The target is Hypoxic response protein 1 from Clostridia.

Target sequence: MLARDIMTTNVITITPSARIYELTRLLAEKQISGVPVCDGDNHVVGIVGEADLLGLVNGHLVRDIMSQPVIGVDAEDPVEKVAAILHEKRIKRVPVYSNGRLVGIISRADIVAAMARENK

Starting minibinder sequence: HSEEDDSWRVSKVLPDGSVLVEMLILGKVLPIIPPSSNGELSEETKKDLRFAMRVYRRAYIKKLEEEQQ

Computed backbone of the complex, before any changes:
């Protein structure tokens, strides 16, 4: 089972210059808990999620609370490798790349759902 | 505390004209600085605070669930 088999493919992103309240609107409207931060087409500069909102910060912009450096995976990586990265790096989600392009996102919940599906 | 007990208030206007808002969510005070003009929040910004409160509530509930493991 590969990263591409479990990833979310319609990747919703935000810019680093977006305001934090714009992030909250996006997460609420799309019913998602985190997104890649891109400063151009397919150029991921960070990752941000609702857990980052609970850290009180002095800034107003997404780049002020986003996680860096961005740790990503390849679409051909085994799910076990993705799970190990999420655990060892203590991160909640990772972007997925294919041929250097952003093609998806995987969360810890995606791993849990995929493992439940595999065990039938 | 239920979601209808959640509220927000302007705490103070900062020297640079920013507005500090305190959100009360699940009995916790969470500060946020929404967009402002001349120390005031627009009605559009006030509407957007409801989205912010929902996301902060969701995030806080998930944090509490993780702590129960």
């Amino acid at each position: 089972m590969l990263a591409r088999d479990i990833m979310t493919t319609n990747v919703i992103t935000i810019t680093p210059s977006a305001r934090i309240y714009e992030l909250t609107r996006l997460l609420a409207e799309k019913q998602i808990s985190g997104v890649p931060v891109c400063d151009g087409d397919n150029h991921v500069v960070g990752i941000v999620g609702e857990a980052d909102l609970l850290g009180l910060v002095n800034g107003h912009l997404v780049r002020d609370i986003m996680s860096q450096p961005v740790i990503g995976v390849d679409a051909e990586d085994p799910v076990e490798k993705v799970a190990a990265i999420l655990h060892e790096k203590r991160i909640k989600r990772v972007p997925v790349y294919s041929n250097g392009r952003l093609v998806g996102i995987i969360s810890r919940a995606d791993i849990v759902a995929a493992m439940a599906r595999e065990n039938k | 505390h239920s979601e209808e007990d959640d509220s927000w208030r302007v705490s103070k206007v900062l020297p640079d004209g920013s507005v500090l808002v305190e959100m009360l969510i699940l009995g916790k005070v969470l500060p946020i600085i929404p967009p402002s003009s001349n120390g005031e929040l627009s009605e559009e910004t006030k509407k957007d605070l409801r989205f912010a409160m929902r996301v902060y509530r969701r995030a806080y509930i998930k944090k509490l669930e993780e702590e129960q493991q």

All structures and binding changes described here are computational predictions, not measurements.

The first variant carries K63Q, in the binder's helix, where the lysine rests against the target's L54. Against the starting design, its predicted binding is judged worse, so the start remains the running best. The complex cannot be modelled reliably with glutamine here, which leaves the new contacts unknown. Lysine's long hydrocarbon stem may cover a leucine better than the shorter glutamine can.

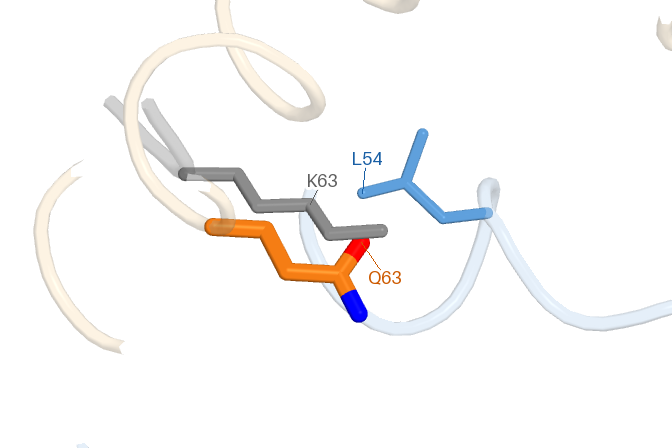
K63Q is shown beside target L54, with the old side chain in gray, the new one in orange and the target residue in blue. Each close-up shows one of several predicted models, with close polar atoms joined by dashes; only those that persist from model to model count as bonds in the text.

P35Q replaces a binder loop proline that lies against the target's Y21. The swap makes predicted binding weaker and is dropped. No dependable placement of the binder emerges, so any explanation is tentative. Proline both restrains a loop and offers a small nonpolar ring to an aromatic neighbour, and glutamine does neither.

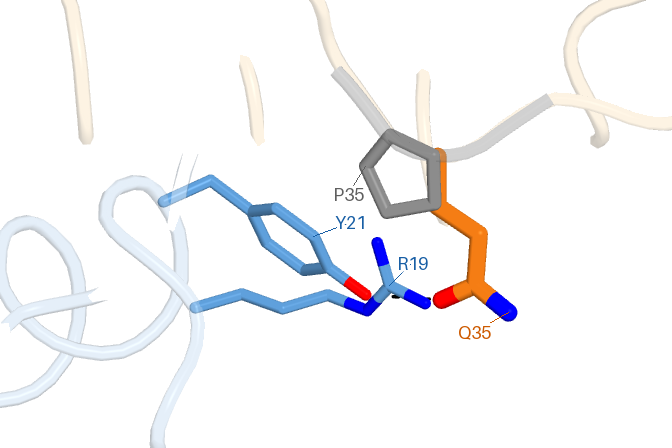
P35Q is shown with target residues R19 and Y21.

R58I changes a binder helix arginine that leans on the target's E50, forms a salt bridge with it and hydrogen-bonds to the backbone of the target's I32. One would expect this variant to bind about as tightly as the running best, which stays in place. Isoleucine only grazes E50, and binder A52 loses contact with target T24. The contacts do not explain the tie, though exposed polar bonds may be worth little when water can replace them.

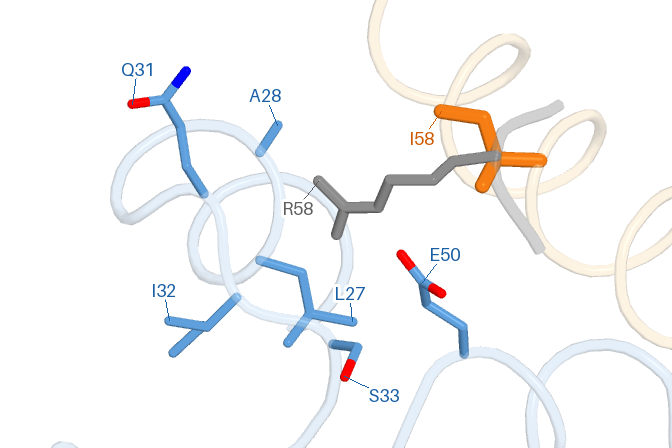
R58I appears among target residues including I32, S33 and E50.

L30F sits on a binder strand, at a leucine that makes no consistent contact with the target. The variant is predicted to leave the binder far better able to bind, and it becomes the running best. The phenylalanine settles against the target's L54. Its larger ring probably spans a gap that leucine cannot, burying nonpolar surface on a target residue that the binder's helix also touches.

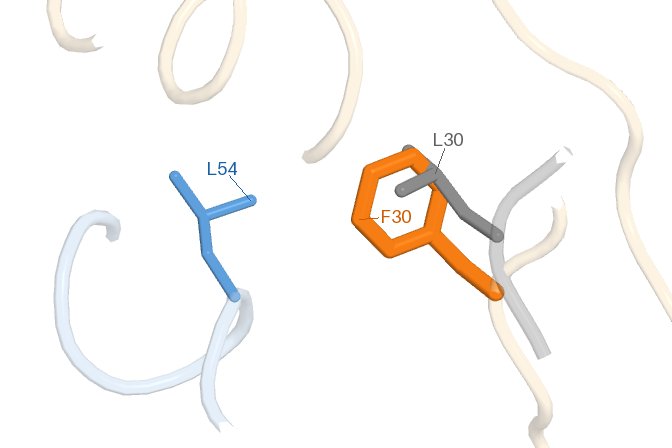
L30F is shown next to target L54.

With L30F carried forward, I33Y alters the same strand where the isoleucine meets H60, in a target loop. Its computed binding is judged worse than that of the running best, and isoleucine stays. Tyrosine also meets H60, and binder F51 picks up contact with target A28, so the contacts offer no clear cause. The branched isoleucine may simply fit this strand position better.

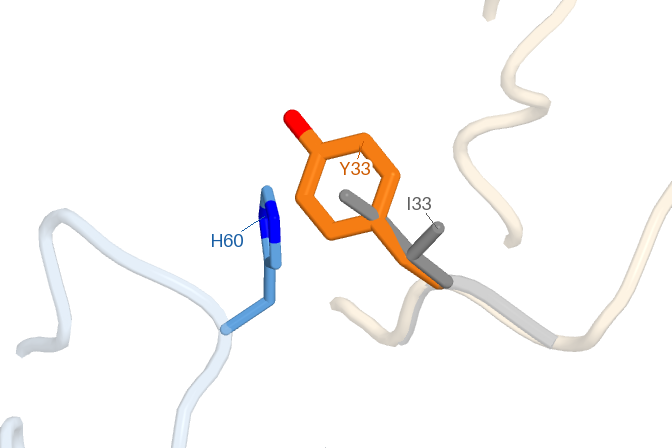
I33Y is shown next to target H60.

I32Q replaces the neighbouring binder isoleucine, which in the running best lies against the target's Y21. The swap makes modelled binding much weaker and is set aside. Glutamine only brushes target I20 and Y21, although binder F51 gains contact with target A28. The likely cost is the exchange of snug hydrophobic packing for an amide that prefers water.

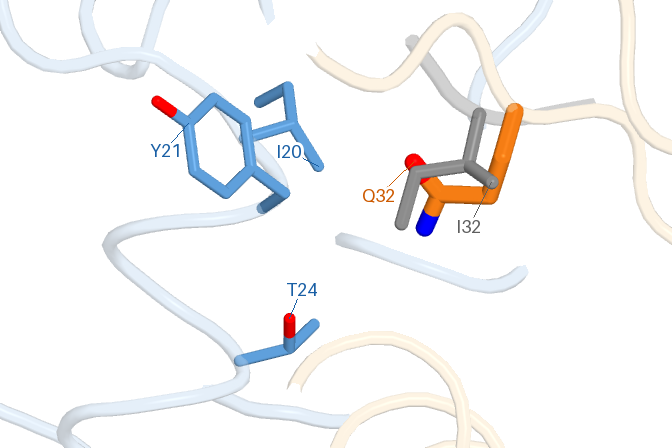
Binder swap I32Q is shown with target I20, Y21 and T24.

A59E falls on the binder's helix, where alanine sits against the target's E50 and L54. This variant would be expected to bind far more weakly than the running best, and it is not kept. Its bound arrangement is too uncertain to read contacts from. A glutamate here would plausibly crowd the site, repel E50 and bring a charge up against the nonpolar L54.

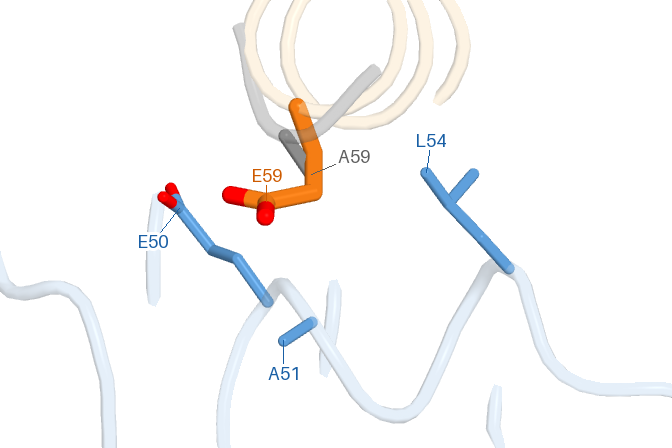
A59E appears with target E50, A51 and L54.

P35Y puts an aromatic residue in place of the binder loop proline that touches target Y21. It is predicted to leave the binder less able to bind, so proline remains. The tyrosine keeps contact with Y21, reaches target R19 and hydrogen-bonds to target E22. Since these additions do not help, and glutamine also falls short, proline's value may lie in the shape it imposes on the loop.

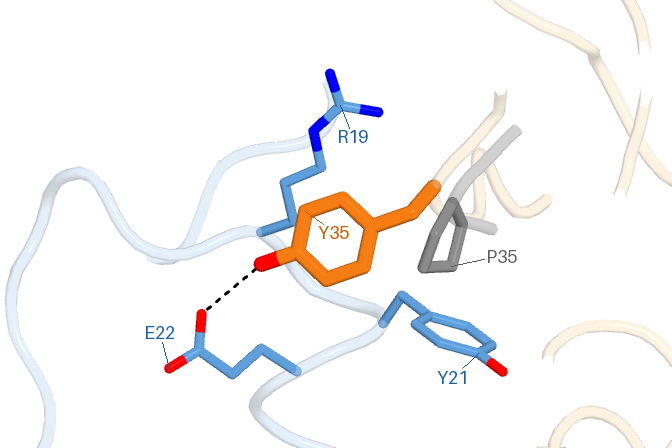
P35Y is shown with target R19, Y21 and E22.

D48W removes a binder helix aspartate that forms a salt bridge with the target's R25. Set against the running best, its predicted binding is far worse, and aspartate is retained. Tryptophan lies against target Y21 and R25 but has no charge to pair with the arginine. The lost pairing probably matters, though the strain of accommodating so large a ring could also contribute.

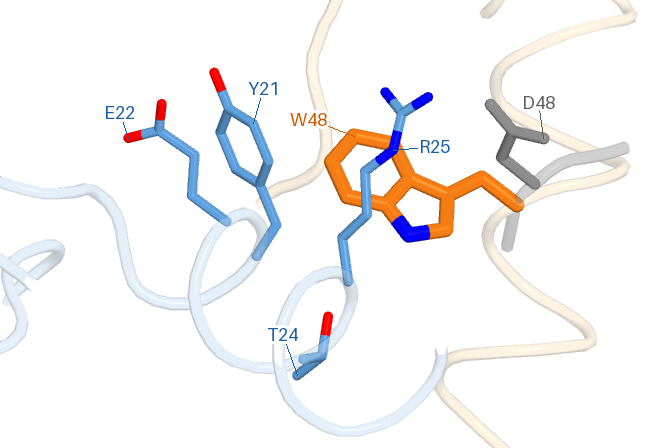
D48W appears with target Y21, E22, T24 and R25.

Y56E changes a binder helix tyrosine that rests on the target's T24 and L53. It makes computed binding much weaker and is discarded. The binder shifts on the target, placing the glutamate against target R19 and Y21. Binder F30, I32 and I33 come away from target L54, Y21 and H60, respectively. The tyrosine therefore seems to help seat the whole binder, a job for which a flexible, charged side chain is poorly suited.

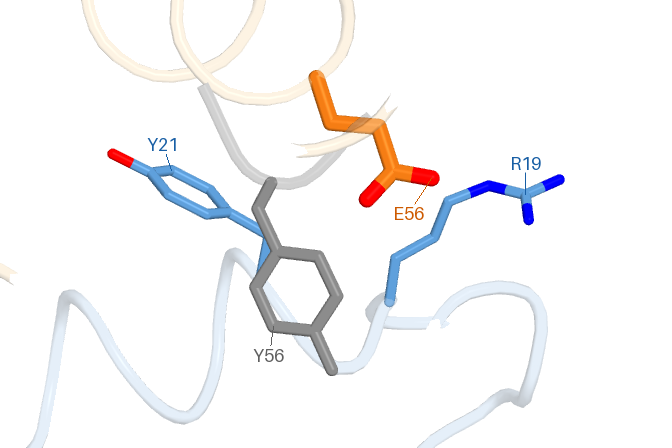
Y56E is shown with target R19 and Y21, the old binder overlaid on the new pose.

Y56F takes only the hydroxyl from that same binder tyrosine over target T24 and L53. One would expect the variant to bind more weakly than the running best, so tyrosine stays. Phenylalanine touches both target residues, and the penalty is smaller than with glutamate. The ring apparently does much of the work. The hydroxyl seems to add something too, though no hydrogen bond to the target accounts for it.

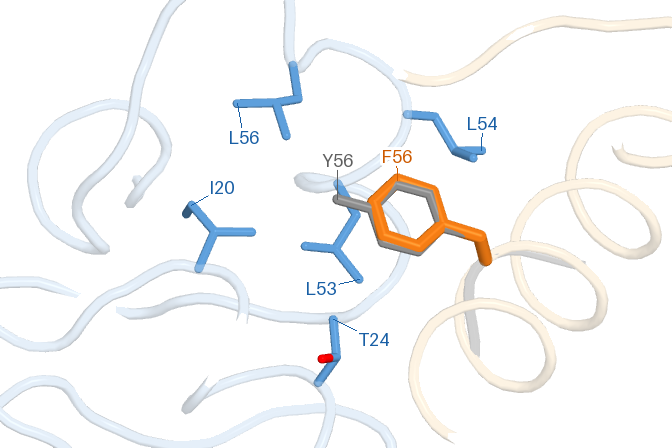
Y56F appears among target residues including T24, L53 and L54.

I32P places proline in the binder's strand, where isoleucine contacts target Y21. The prediction is a binder far less able to bind, and the swap goes no further. Proline merely skims target Y21, G59 and H60. Binder K28 gains hydrogen bonds to the backbone of target L53 and G55, and binder P31 meets target I20, but binder F30, I33 and P34 lose their respective contacts with target L54, H60 and Y21. Proline, lacking a backbone NH, probably distorts the strand and displaces its neighbours.

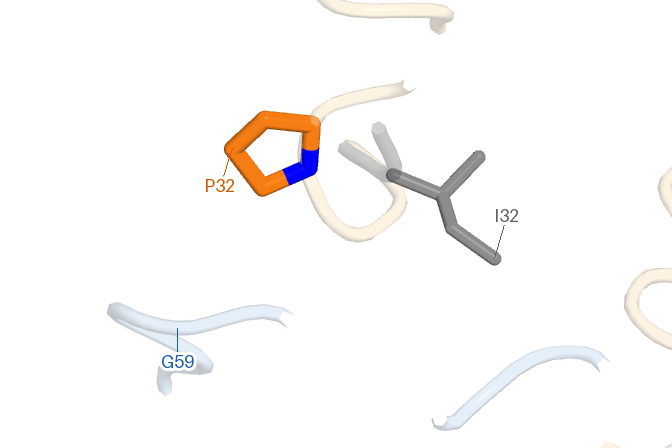
Binder swap I32P is shown with target G59, the old binder overlaid on the new pose.

A52L enlarges a binder helix alanine that touches the target's T24. Its modelled binding is judged worse than that of the running best, which is unchanged. Leucine keeps T24 and extends to target Y21 and R25. The wider reach may come with crowding, in a place where the binder's helix appears to run close to a target helix.

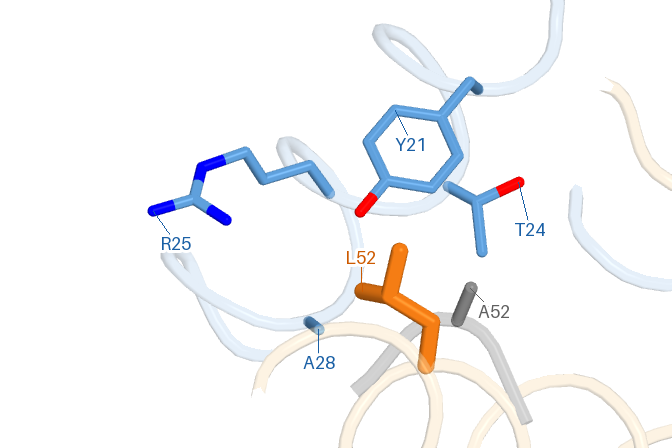
A52L is shown with target Y21, T24, R25 and A28.

P34M replaces a proline at the end of the binder's strand, in contact with target Y21. It makes predicted binding stronger, and L30F/P34M becomes the running best. Methionine also lies against Y21, while on the binder's helix D48 gains contact with target Y21, and F51 with target R25 and A28. A flexible nonpolar side chain, or the release of proline's backbone constraint, may let strand and helix settle together more closely on the target.

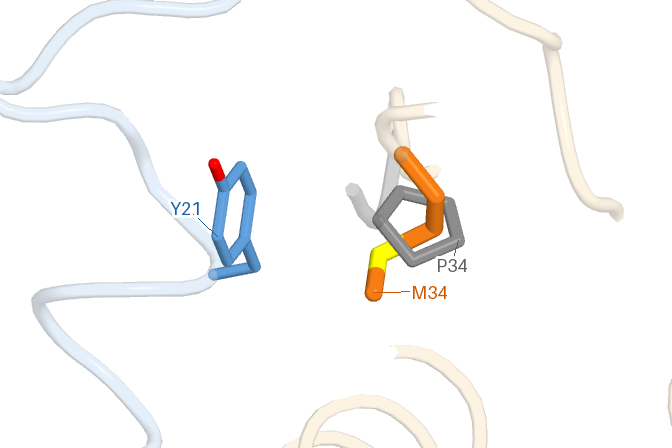
P34M is shown beside target Y21.

On this background, A59I puts a branched nonpolar residue in place of the binder alanine that meets target E50 and L54. The variant is expected to bind more weakly than the running best and is dropped. Isoleucine keeps both contacts and adds target L53. However, binder V55 parts from target L27 and A28, and binder R58 loses its hydrogen bond to the backbone of target I32. The extra bulk likely props the helix away, which would also fit the result with glutamate.

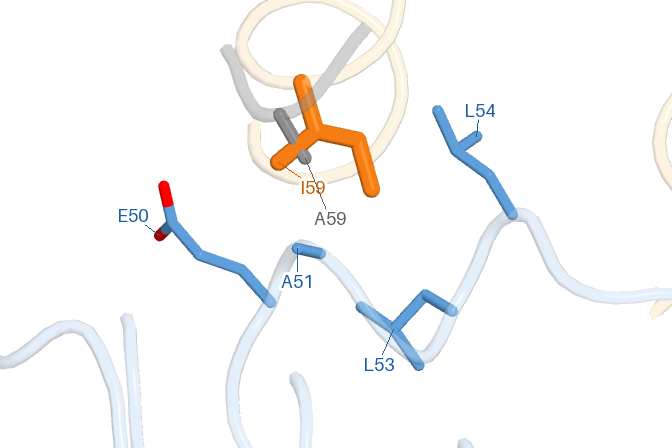
A59I appears with target E50, A51, L53 and L54.

F30Y adds a hydroxyl to the binder phenylalanine that covers target L54. It is predicted to leave the binder about as able to bind as before, and phenylalanine is kept. Tyrosine covers L54 as well. This suggests that the advantage over leucine comes from the aromatic ring, with the hydroxyl making little difference.

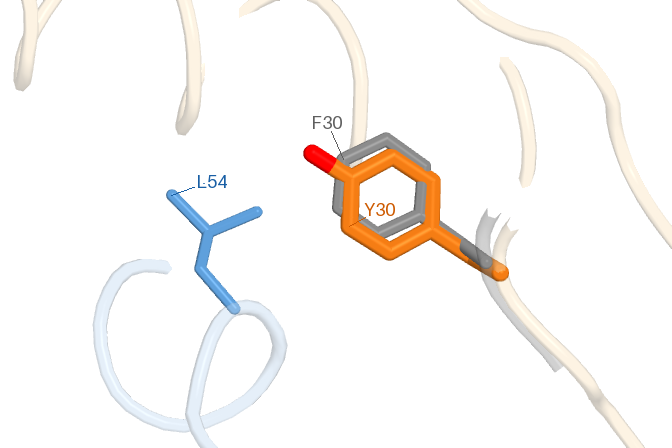
F30Y is shown beside target L54.

A52S adds a hydroxyl to the binder alanine facing target T24. Its computed binding is judged roughly equivalent to that of the running best, so alanine remains. Serine stays against T24 and forms a hydrogen bond with it, which may only repay the cost of taking the hydroxyl out of water. Read alongside A52L, this points to size mattering more than polarity here.

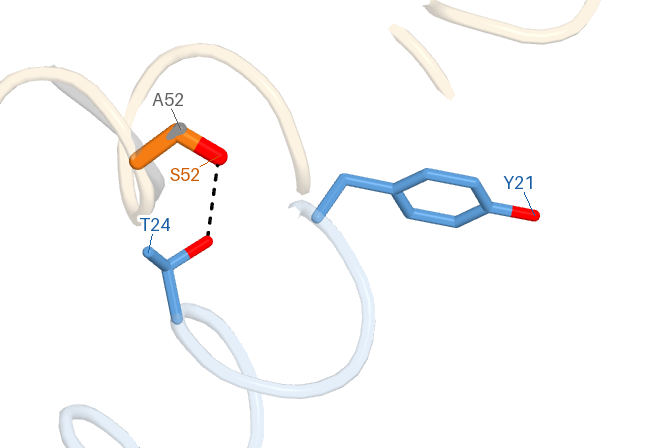
A52S is shown with target Y21 and T24.

I32Y brings an aromatic ring to the binder strand position where isoleucine touches target Y21. The swap weakens predicted binding and is not carried forward. Tyrosine keeps Y21 and hydrogen-bonds to target T24, but binder M34 and D48 lose contact with Y21, and binder F51 with target R25. The ring seems to make room for itself at its neighbours' expense. Its hydrophobic surface may explain why it costs less than glutamine or proline.

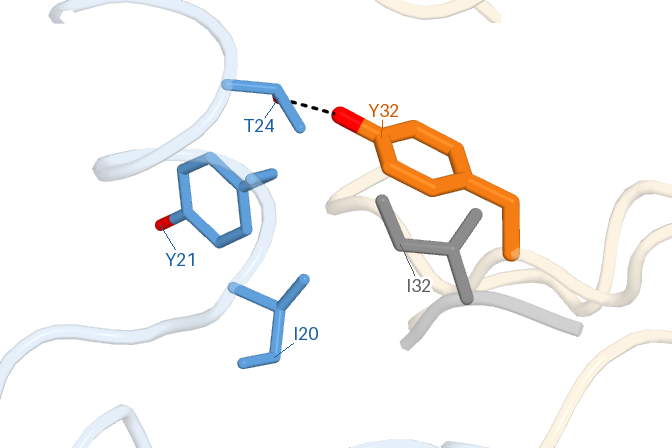
Binder swap I32Y appears with target I20, Y21 and T24.

F51W enlarges a binder helix phenylalanine that lies across the target's R25, A28 and E29. One would expect it to bind about as tightly as the running best, and phenylalanine stays. Tryptophan holds on to R25 and A28 but no longer touches E29. Either ring probably gives adequate cover to the alanine and the nonpolar stem of the arginine.

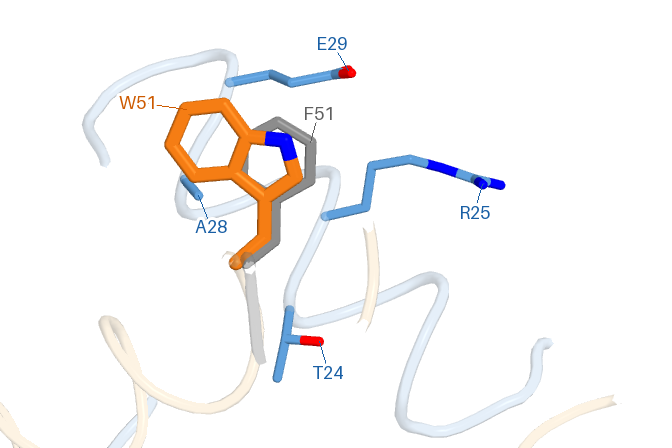
F51W is shown with target T24, R25, A28 and E29.

The best design overall is L30F/P34M. It is predicted to bind far better than the starting design, and its interface is modelled with confidence.

Its sequence: HSEEDDSWRVSKVLPDGSVLVEMLILGKVFPIIMPSSNGELSEETKKDLRFAMRVYRRAYIKKLEEEQQ

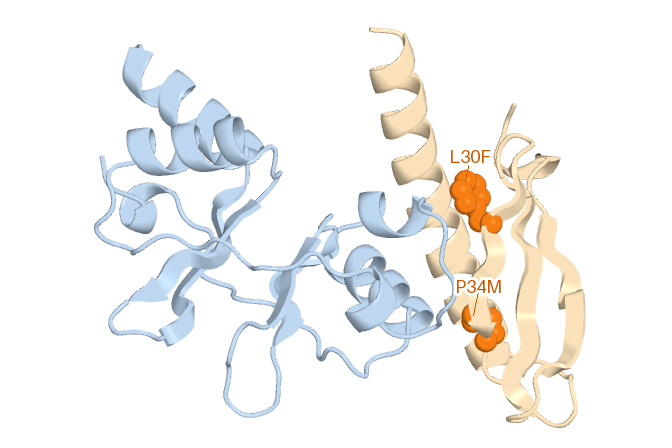
The whole final complex is shown with the target in pale blue, the binder in pale orange and the side chains changed by L30F/P34M as orange spheres.

The predictions favor a binder that uses a strand and a helix together to cover the target's Y21, T24, L53 and L54. On the binder's strand, position 30 wants an aromatic ring against target L54, either phenylalanine or tyrosine. Isoleucine is the best residue tried at binder position 32, against target Y21, and at 33, against target H60. Methionine is preferred to proline at binder position 34, whereas the adjoining loop position 35 does best with proline. Both touch target Y21.

On the binder's helix, the predictions favor tyrosine at 56 over target T24 and L53, and aspartate at 48 paired with target R25. Binder positions 52 and 59 do best small, with alanine or serine at 52 and alanine at 59. Lysine is preferred to glutamine at binder position 63, beside target L54. There is more freedom at binder position 51, which accepts phenylalanine or tryptophan, and at 58, where isoleucine roughly matches arginine despite losing the salt bridge. Binder V55 sits against target T24, L27 and A28, and binder K62 pairs with target E50, but no variant tests their importance.

The swaps to avoid most, by predicted binding, are glutamate at binder position 56 or 59, glutamine or proline at 32, and tryptophan at 48. The larger residues tried at binder positions 32, 33, 35, 52 and 59 are also disfavored, even when they reach more of the target. An added contact or hydrogen bond is a poor guide by itself, and the predictions favor side chains that fit their own site while keeping both strand and helix seated.